User: The target is NIF system FeS cluster assembly NifU C-terminal domain-containing protein: MKEDVIKALEGIRPHLQRDGGDVELVAIEGDVVKVRLKGACGGCPMSQLTLKNGIERHVKAQVKGVRSVEAV

The starting design is a 77-residue minibinder: PSESEREFAAYLLANRFFRALDAGRISVAETIRRFIRRLARFSRRLRRLMRDFVYEELLASGRPRIAEEFLRYMAAQ

Predicted starting complex, target first:
Amino acid sequence: MKEDVIKALEGIRPHLQRDGGDVELVAIEGDVVKVRLKGACGGCPMSQLTLKNGIERHVKAQVKGVRSVEAV
Amino acid sequence: PSESEREFAAYLLANRFFRALDAGRISVAETIRRFIRRLARFSRRLRRLMRDFVYEELLASGRPRIAEEFLRYMAAQ
Repeated sequence: MKEDVIKALEGIRPHLQRDGGDVELVAIEGDVVKVRLKGACGGCPMSQLTLKNGIERHVKAQVKGVRSVEAV
Repeated sequence: PSESEREFAAYLLANRFFRALDAGRISVAETIRRFIRRLARFSRRLRRLMRDFVYEELLASGRPRIAEEFLRYMAAQ
């Protein structure tokens, strides 16, 4: 799971970096992936929620067994 | 790029929209126009997905007037 999560996140990091942001894997706790949103994309609560939803959909599409992605 | 990567790119565009809206550096109308212009390069499916997503998030955040204005601009496309 962890290696697949890292690969999934690496696939979207270029998109985030072009927009002045980034995402960092913090932990995997059971079937919950915890990430940290970095830079401009982590600015306000609503923009964080939008991005969290997009990341979660991508990770779940790429990685079997992930229930949710949470921002910390 | 995979379909999920293209879908993520559309969500990132929505993220940019909400950041610009919150920053308030340009008008609401201009914020909407920029979003629509950038969204035009996406498939009809993704354009509809982002229209619905952004509309619902605007309502959920207590911005029904902006949500209505957003739909008017989207419909004009």

Where do they meet?

Reply: Every structure and outcome here is computed, and none is measured. The binder's first helix lies across a largely helical site. Binder Phe8 sits among target Ile12, His15, Leu16, Leu51, Gly54 and Ile55, while binder Phe18 covers target Met46 and Ser47. Target Asp19 and Arg57 supply salt bridges, and the binder's third helix reaches target Thr50.

User: What happens with F8E and R19W, both in the first helix?

Reply: Predicted binding is far weaker than for the start, which remains the running best. No reliable pose emerges. Charge in Phe8's hydrophobic patch is a plausible cause, but tryptophan also cannot replace binder Arg19's salt bridge to target Asp19.

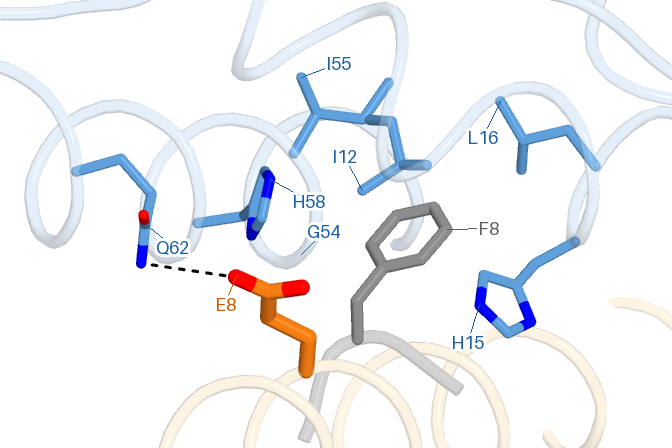
F8E, with the old side chain gray, the new one orange, and target residues including Ile12, Leu16 and Ile55 blue. Dashes in these pictures mark polar contacts in a single prediction; only those that persist from model to model count as bonds in the text.

User: And L12Y with F53Y?

Reply: This variant scores far above the start and becomes the running best. Binder Tyr12 keeps leucine's contacts, reaches target Leu51 and hydrogen-bonds to target Asp19. In the third helix, Tyr53 still rests on target Thr50 and adds hydrogen bonds to it and Asn53. Both hydroxyls find partners, though neither mutation is isolated.

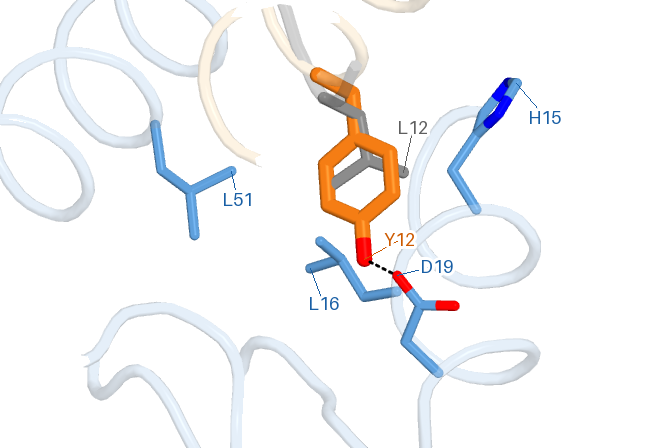
L12Y beside target His15, Leu16, Asp19 and Leu51.

User: What about A9Q and N15A, in the first helix?

Reply: Predicted affinity is higher, and both are carried forward. Binder Gln9 hydrogen-bonds to target His15, which alanine only grazes. Binder Ala15 gives up asparagine's bond to the target Cys41 backbone, but nestles against Ser47, Thr50 and Leu51, its own backbone bonding to Ser47. Together these apparently outweigh the loss of binder Arg19's salt bridge.

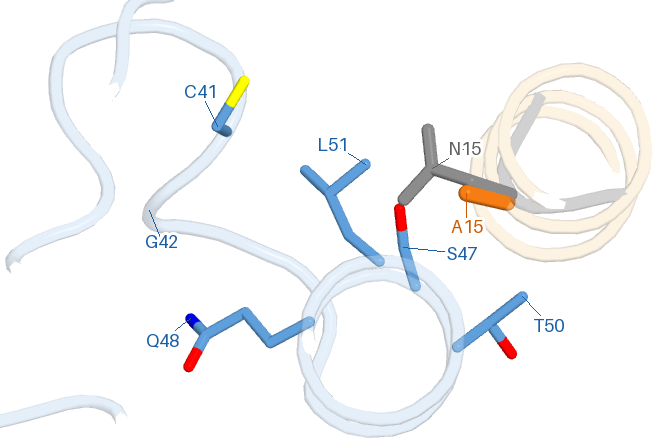
N15A near target Cys41, Ser47, Thr50 and Leu51.

User: How do Q9L and A15Y fare?

Reply: They are expected to hurt, so the running best stands. Binder Leu9 touches target His15 but cannot hydrogen-bond to it, and binder Glu5 loses its bond there too. Binder Tyr15 keeps alanine's neighbours without the backbone bond to target Ser47. The lost bonds may explain the decline.

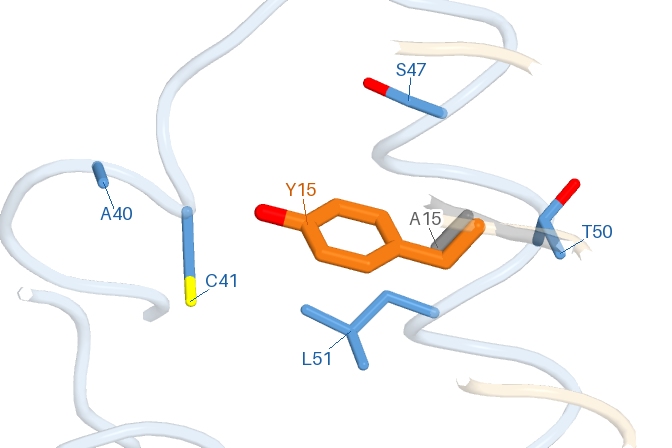
A15Y with target Ser47, Thr50 and Leu51.

User: What do Y53N and S61V do in the third helix?

Reply: Predicted affinity is about the same, and neither is kept. Binder Asn53 loses tyrosine's steady contact, while Val61 touches target Met46 as serine does. Binder Phe18 and Glu57 pick up contacts with target Thr50, perhaps compensating.

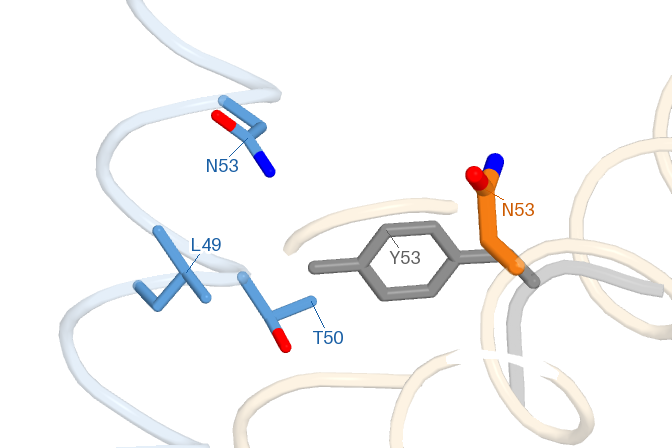
Y53N near target Leu49, Thr50 and Asn53.

User: And A14L with Y53F?

Reply: The modelled interface deteriorates sharply, and both are dropped. Binder Phe53 lacks the hydroxyl that bonds to target Thr50 and Asn53, and contacts with target Ser47 and Met46 slip elsewhere. In the first helix, Leu14 only brushes target Thr50, like alanine. Since the previous variant tolerates losing Tyr53, leucine's bulk may matter, but the contacts do not explain so large a fall.

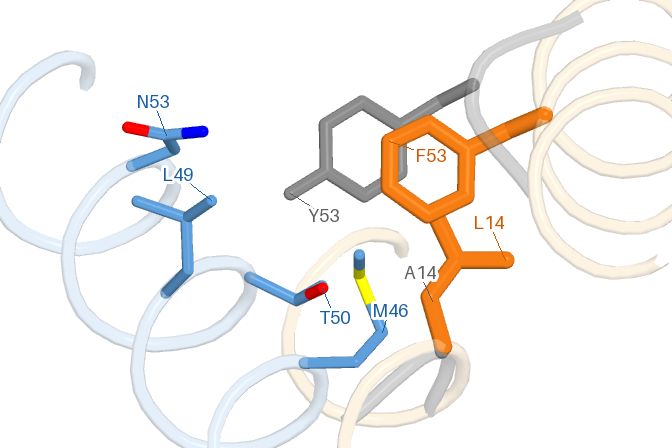
Y53F and A14L with target Met46, Leu49, Thr50 and Asn53.

User: What comes of F8Y and F18R?

Reply: The pair scores far below the running best. Binder Tyr8 hydrogen-bonds to target His15 but leaves Leu51, while binder Glu5 and Gln9 lose their bonds to that histidine. Binder Arg18 keeps target Met46 but loses Ser47. Added polarity may suit these packing positions poorly, with the blame unresolved.

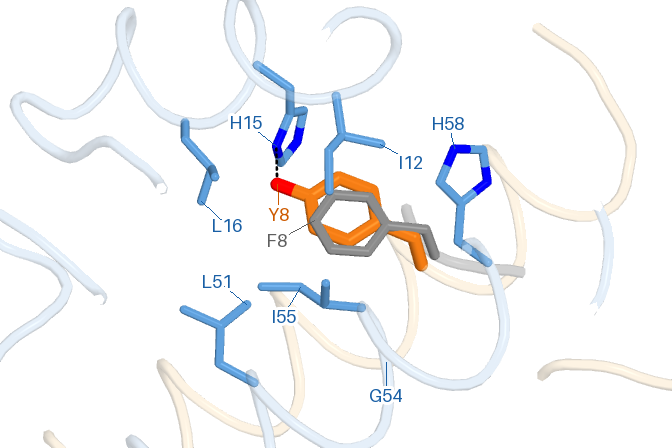
F8Y among target Ile12, His15, Leu51 and Ile55.

User: How about Y11H and D22Y, along the first helix?

Reply: Predicted binding is much weaker, so neither stays. Binder Tyr11 spans target Asn53, Gly54 and Arg57, whereas histidine reaches only Gly54. Binder Tyr22 keeps aspartate's contact with target Cys44 and adds a bond to the Gly43 backbone. Reduced coverage at position 11 is a possible cause.

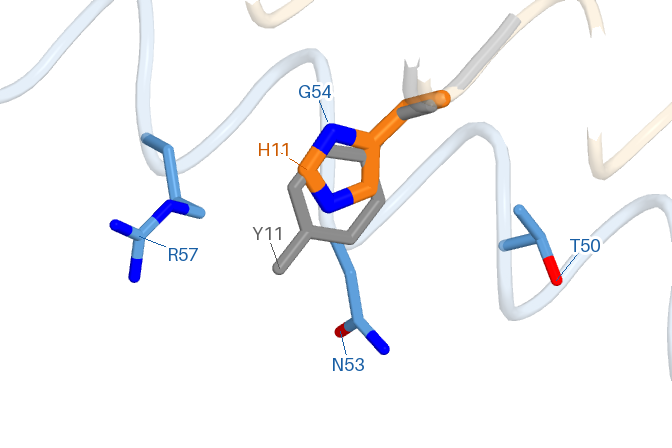
Y11H beside target Asn53, Gly54 and Arg57.

User: And S2H with Y12K?

Reply: This scores about level with the running best, which stays. Binder position 2, in a loop, contributes little contact either way. Binder Lys12 replaces tyrosine's hydrogen bond to target Asp19 with a salt bridge, but loses target Leu16 and approaches the like charge of target Arg18. These effects may cancel.

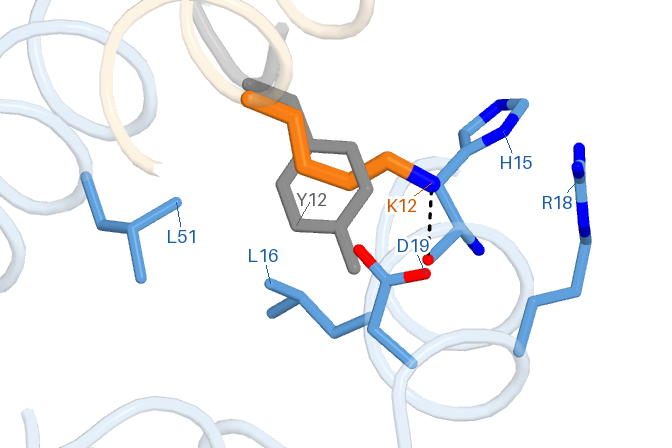
Y12K with target His15, Arg18, Asp19 and Leu51.

User: What follows from E7Y and F8V?

Reply: Predicted affinity is far lower, and the variant is set aside without a dependable pose. Tyrosine cannot make binder Glu7's salt bridge to target Arg57, and valine is probably too short to fill Phe8's place. Either could contribute.

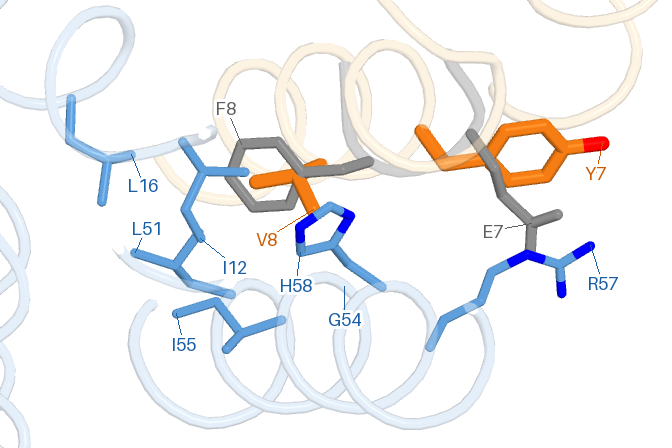
F8V and E7Y near target Ile12, Leu16, Ile55 and Arg57.

User: What about F8N with D22L?

Reply: They are expected to hurt greatly, and neither is retained. The binder's placement is uncertain, so new contacts cannot be read. Small, polar asparagine seems a poor match for Phe8's hydrophobic surroundings, although the mutation beside target Cys44 may add to the cost.

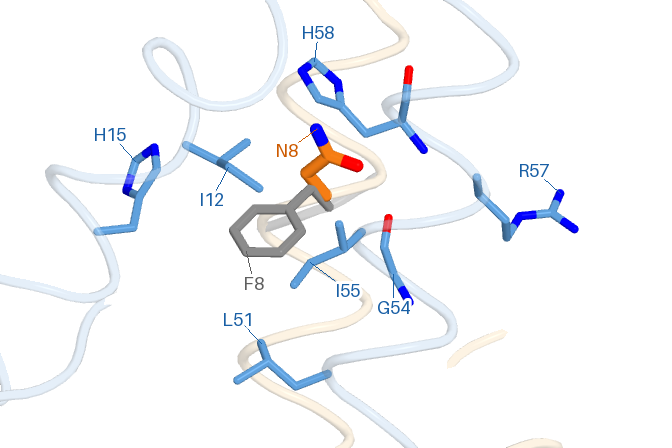
F8N laid onto the earlier design's pose, with target Ile12, His15, Leu51 and Ile55.

User: And F18G alone?

Reply: Predicted binding is weaker, so binder Phe18 stays. Its ring lies against target Met46 and Ser47, whereas glycine hardly reaches Cys44 and Met46. Lost packing is the likely reason, and glycine may also loosen the helix.

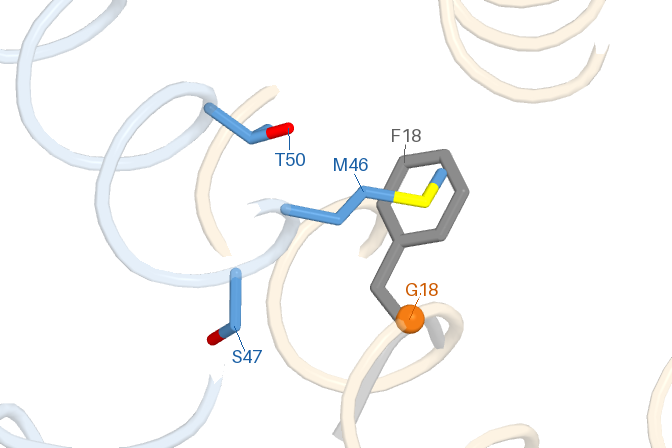
F18G beside target Met46, Ser47 and Thr50.

User: How do F8L and Y53S compare?

Reply: They score far below the running best, with no trustworthy pose. Serine removes binder Tyr53's reach, but an earlier variant tolerates a similar loss. Suspicion therefore falls on position 8, where being hydrophobic may not suffice without the broad ring.

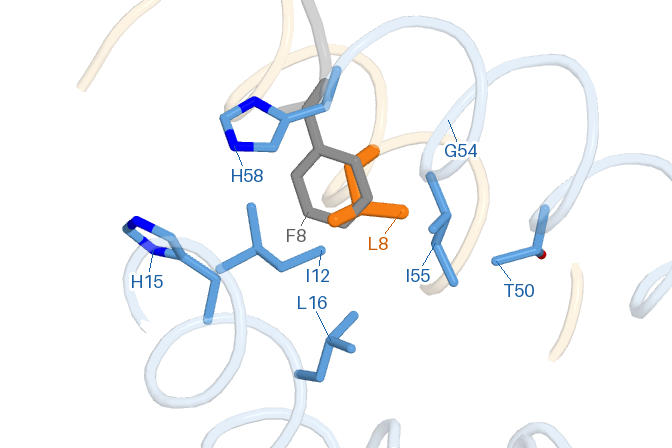
F8L among target Ile12, His15, Leu16 and Ile55.

User: What happens with Q9M and Y11N?

Reply: The modelled interface deteriorates greatly, and both are discarded. Binder Met9 touches target His15 without glutamine's hydrogen bond. Binder Asn11 bonds to the target Thr50 backbone but loses Asn53 and Arg57. This again suggests that tyrosine's coverage matters, though the mutations are not separated.

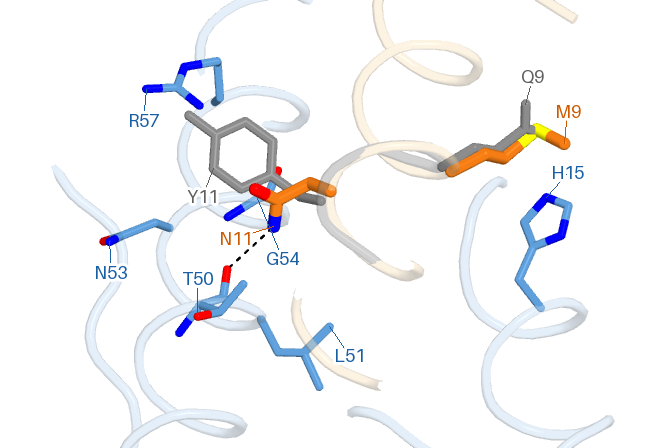
Y11N and Q9M with target His15, Thr50, Asn53, Gly54 and Arg57.

User: And F18L with Y53D?

Reply: Predicted affinity is essentially unchanged, as is the running best. Binder Leu18 keeps target Met46 and trades Ser47 for Thr50, so a nonaromatic hydrophobe appears workable. Binder Asp53 has no lasting contact, while binder Arg63 gains one with target Met46.

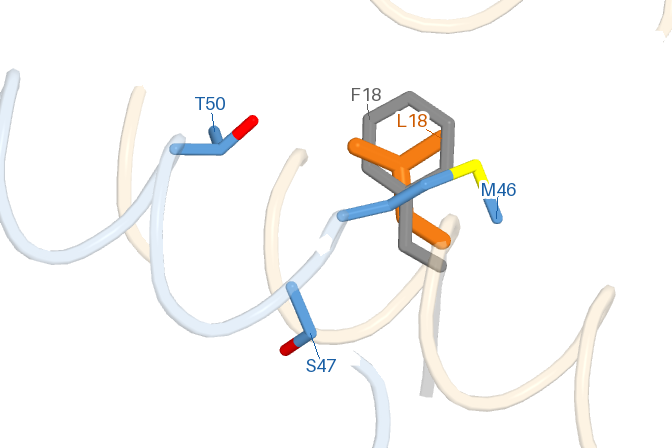
F18L near target Met46, Ser47 and Thr50.

User: What does S61F do?

Reply: The modelled interface improves, making this the running best. Binder Ser61 touches only target Met46, while phenylalanine extends from the third helix across Pro45, Met46 and Leu49. The gain belongs to this single mutation, probably through burial of that nonpolar surface.

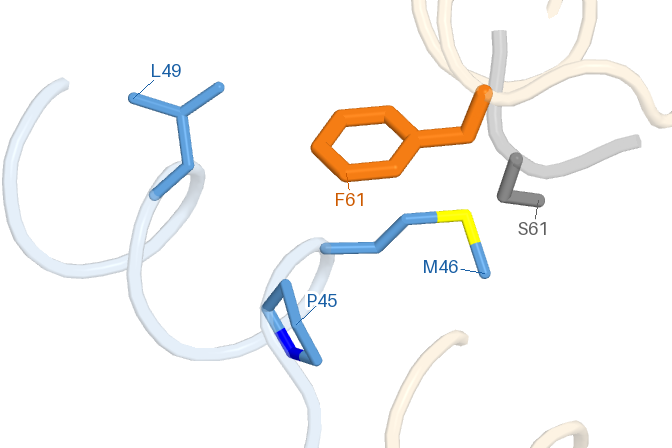
S61F with target Pro45, Met46 and Leu49.

User: How about A15Q and D22R?

Reply: Predicted affinity is lower, so neither is adopted. Binder Gln15 keeps alanine's contacts and adds a hydrogen bond to target Ser47, and binder Arg22 still touches target Cys44. The contacts leave this decline unexplained.

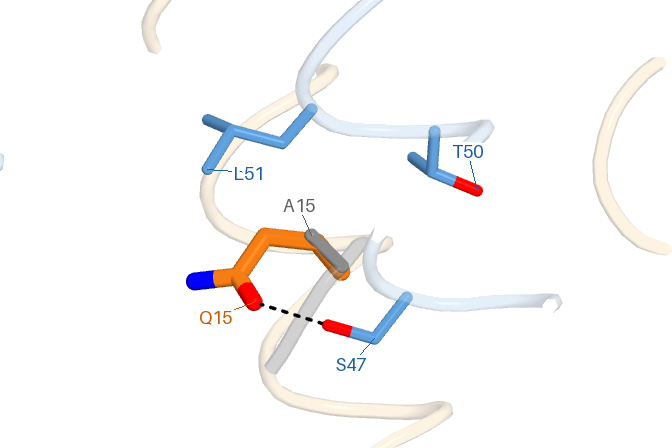
A15Q beside target Ser47, Thr50 and Leu51.

User: And E7M?

Reply: It is expected to make little difference, and binder Glu7 stays. Methionine replaces the salt bridge to target Arg57 with packing against the same residue, suggesting that the charge is dispensable if contact remains.

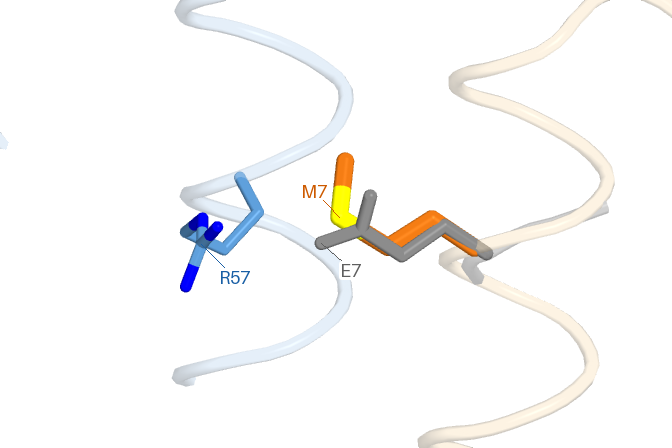
E7M next to target Arg57.

User: Which design is best overall?

Reply: The variant carrying A9Q, L12Y, N15A, F53Y and S61F, which has a confidently modelled interface and far stronger predicted binding than the start: PSESEREFQAYYLAARFFRALDAGRISVAETIRRFIRRLARFSRRLRRLMRDYVYEELLAFGRPRIAEEFLRYMAAQ

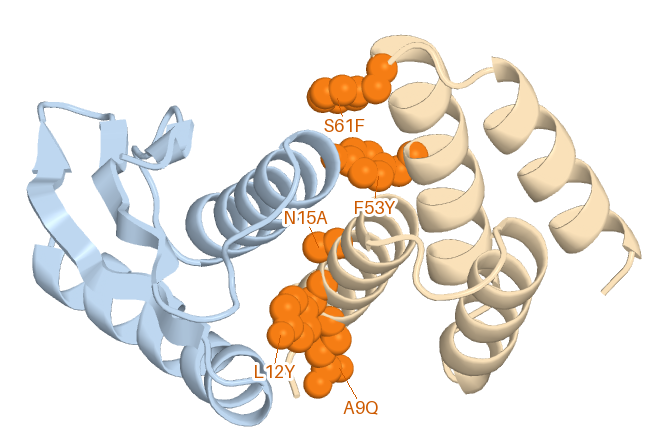
The whole final complex, with the target pale blue, the binder pale orange and side chains differing from the start as orange spheres.

User: What does this target want from a binder?

Reply: The predictions favor a first helix with Phe8 in the hydrophobic patch around target Ile12, Leu16 and Ile55, and Tyr11 across target Asn53, Gly54 and Arg57. Every variant replacing either scores far lower, although each carries a second mutation. Single mutations support hydrophobic bulk around target Met46: phenylalanine at binder position 61, and phenylalanine over glycine at 18, where a paired variant suggests leucine also serves.

On paired evidence, the predictions also favor a small alanine at binder position 15, glutamine at 9 to bond with target His15, and a partner for target Asp19 at 12, either tyrosine or lysine. Binder positions 7 and 53 look more flexible. They argue against shrinking 8 or 11, adding polarity at 8, stripping the side chain from 18 and enlarging 15, with more tentative cautions against leucine at 14 and replacing binder Asp22.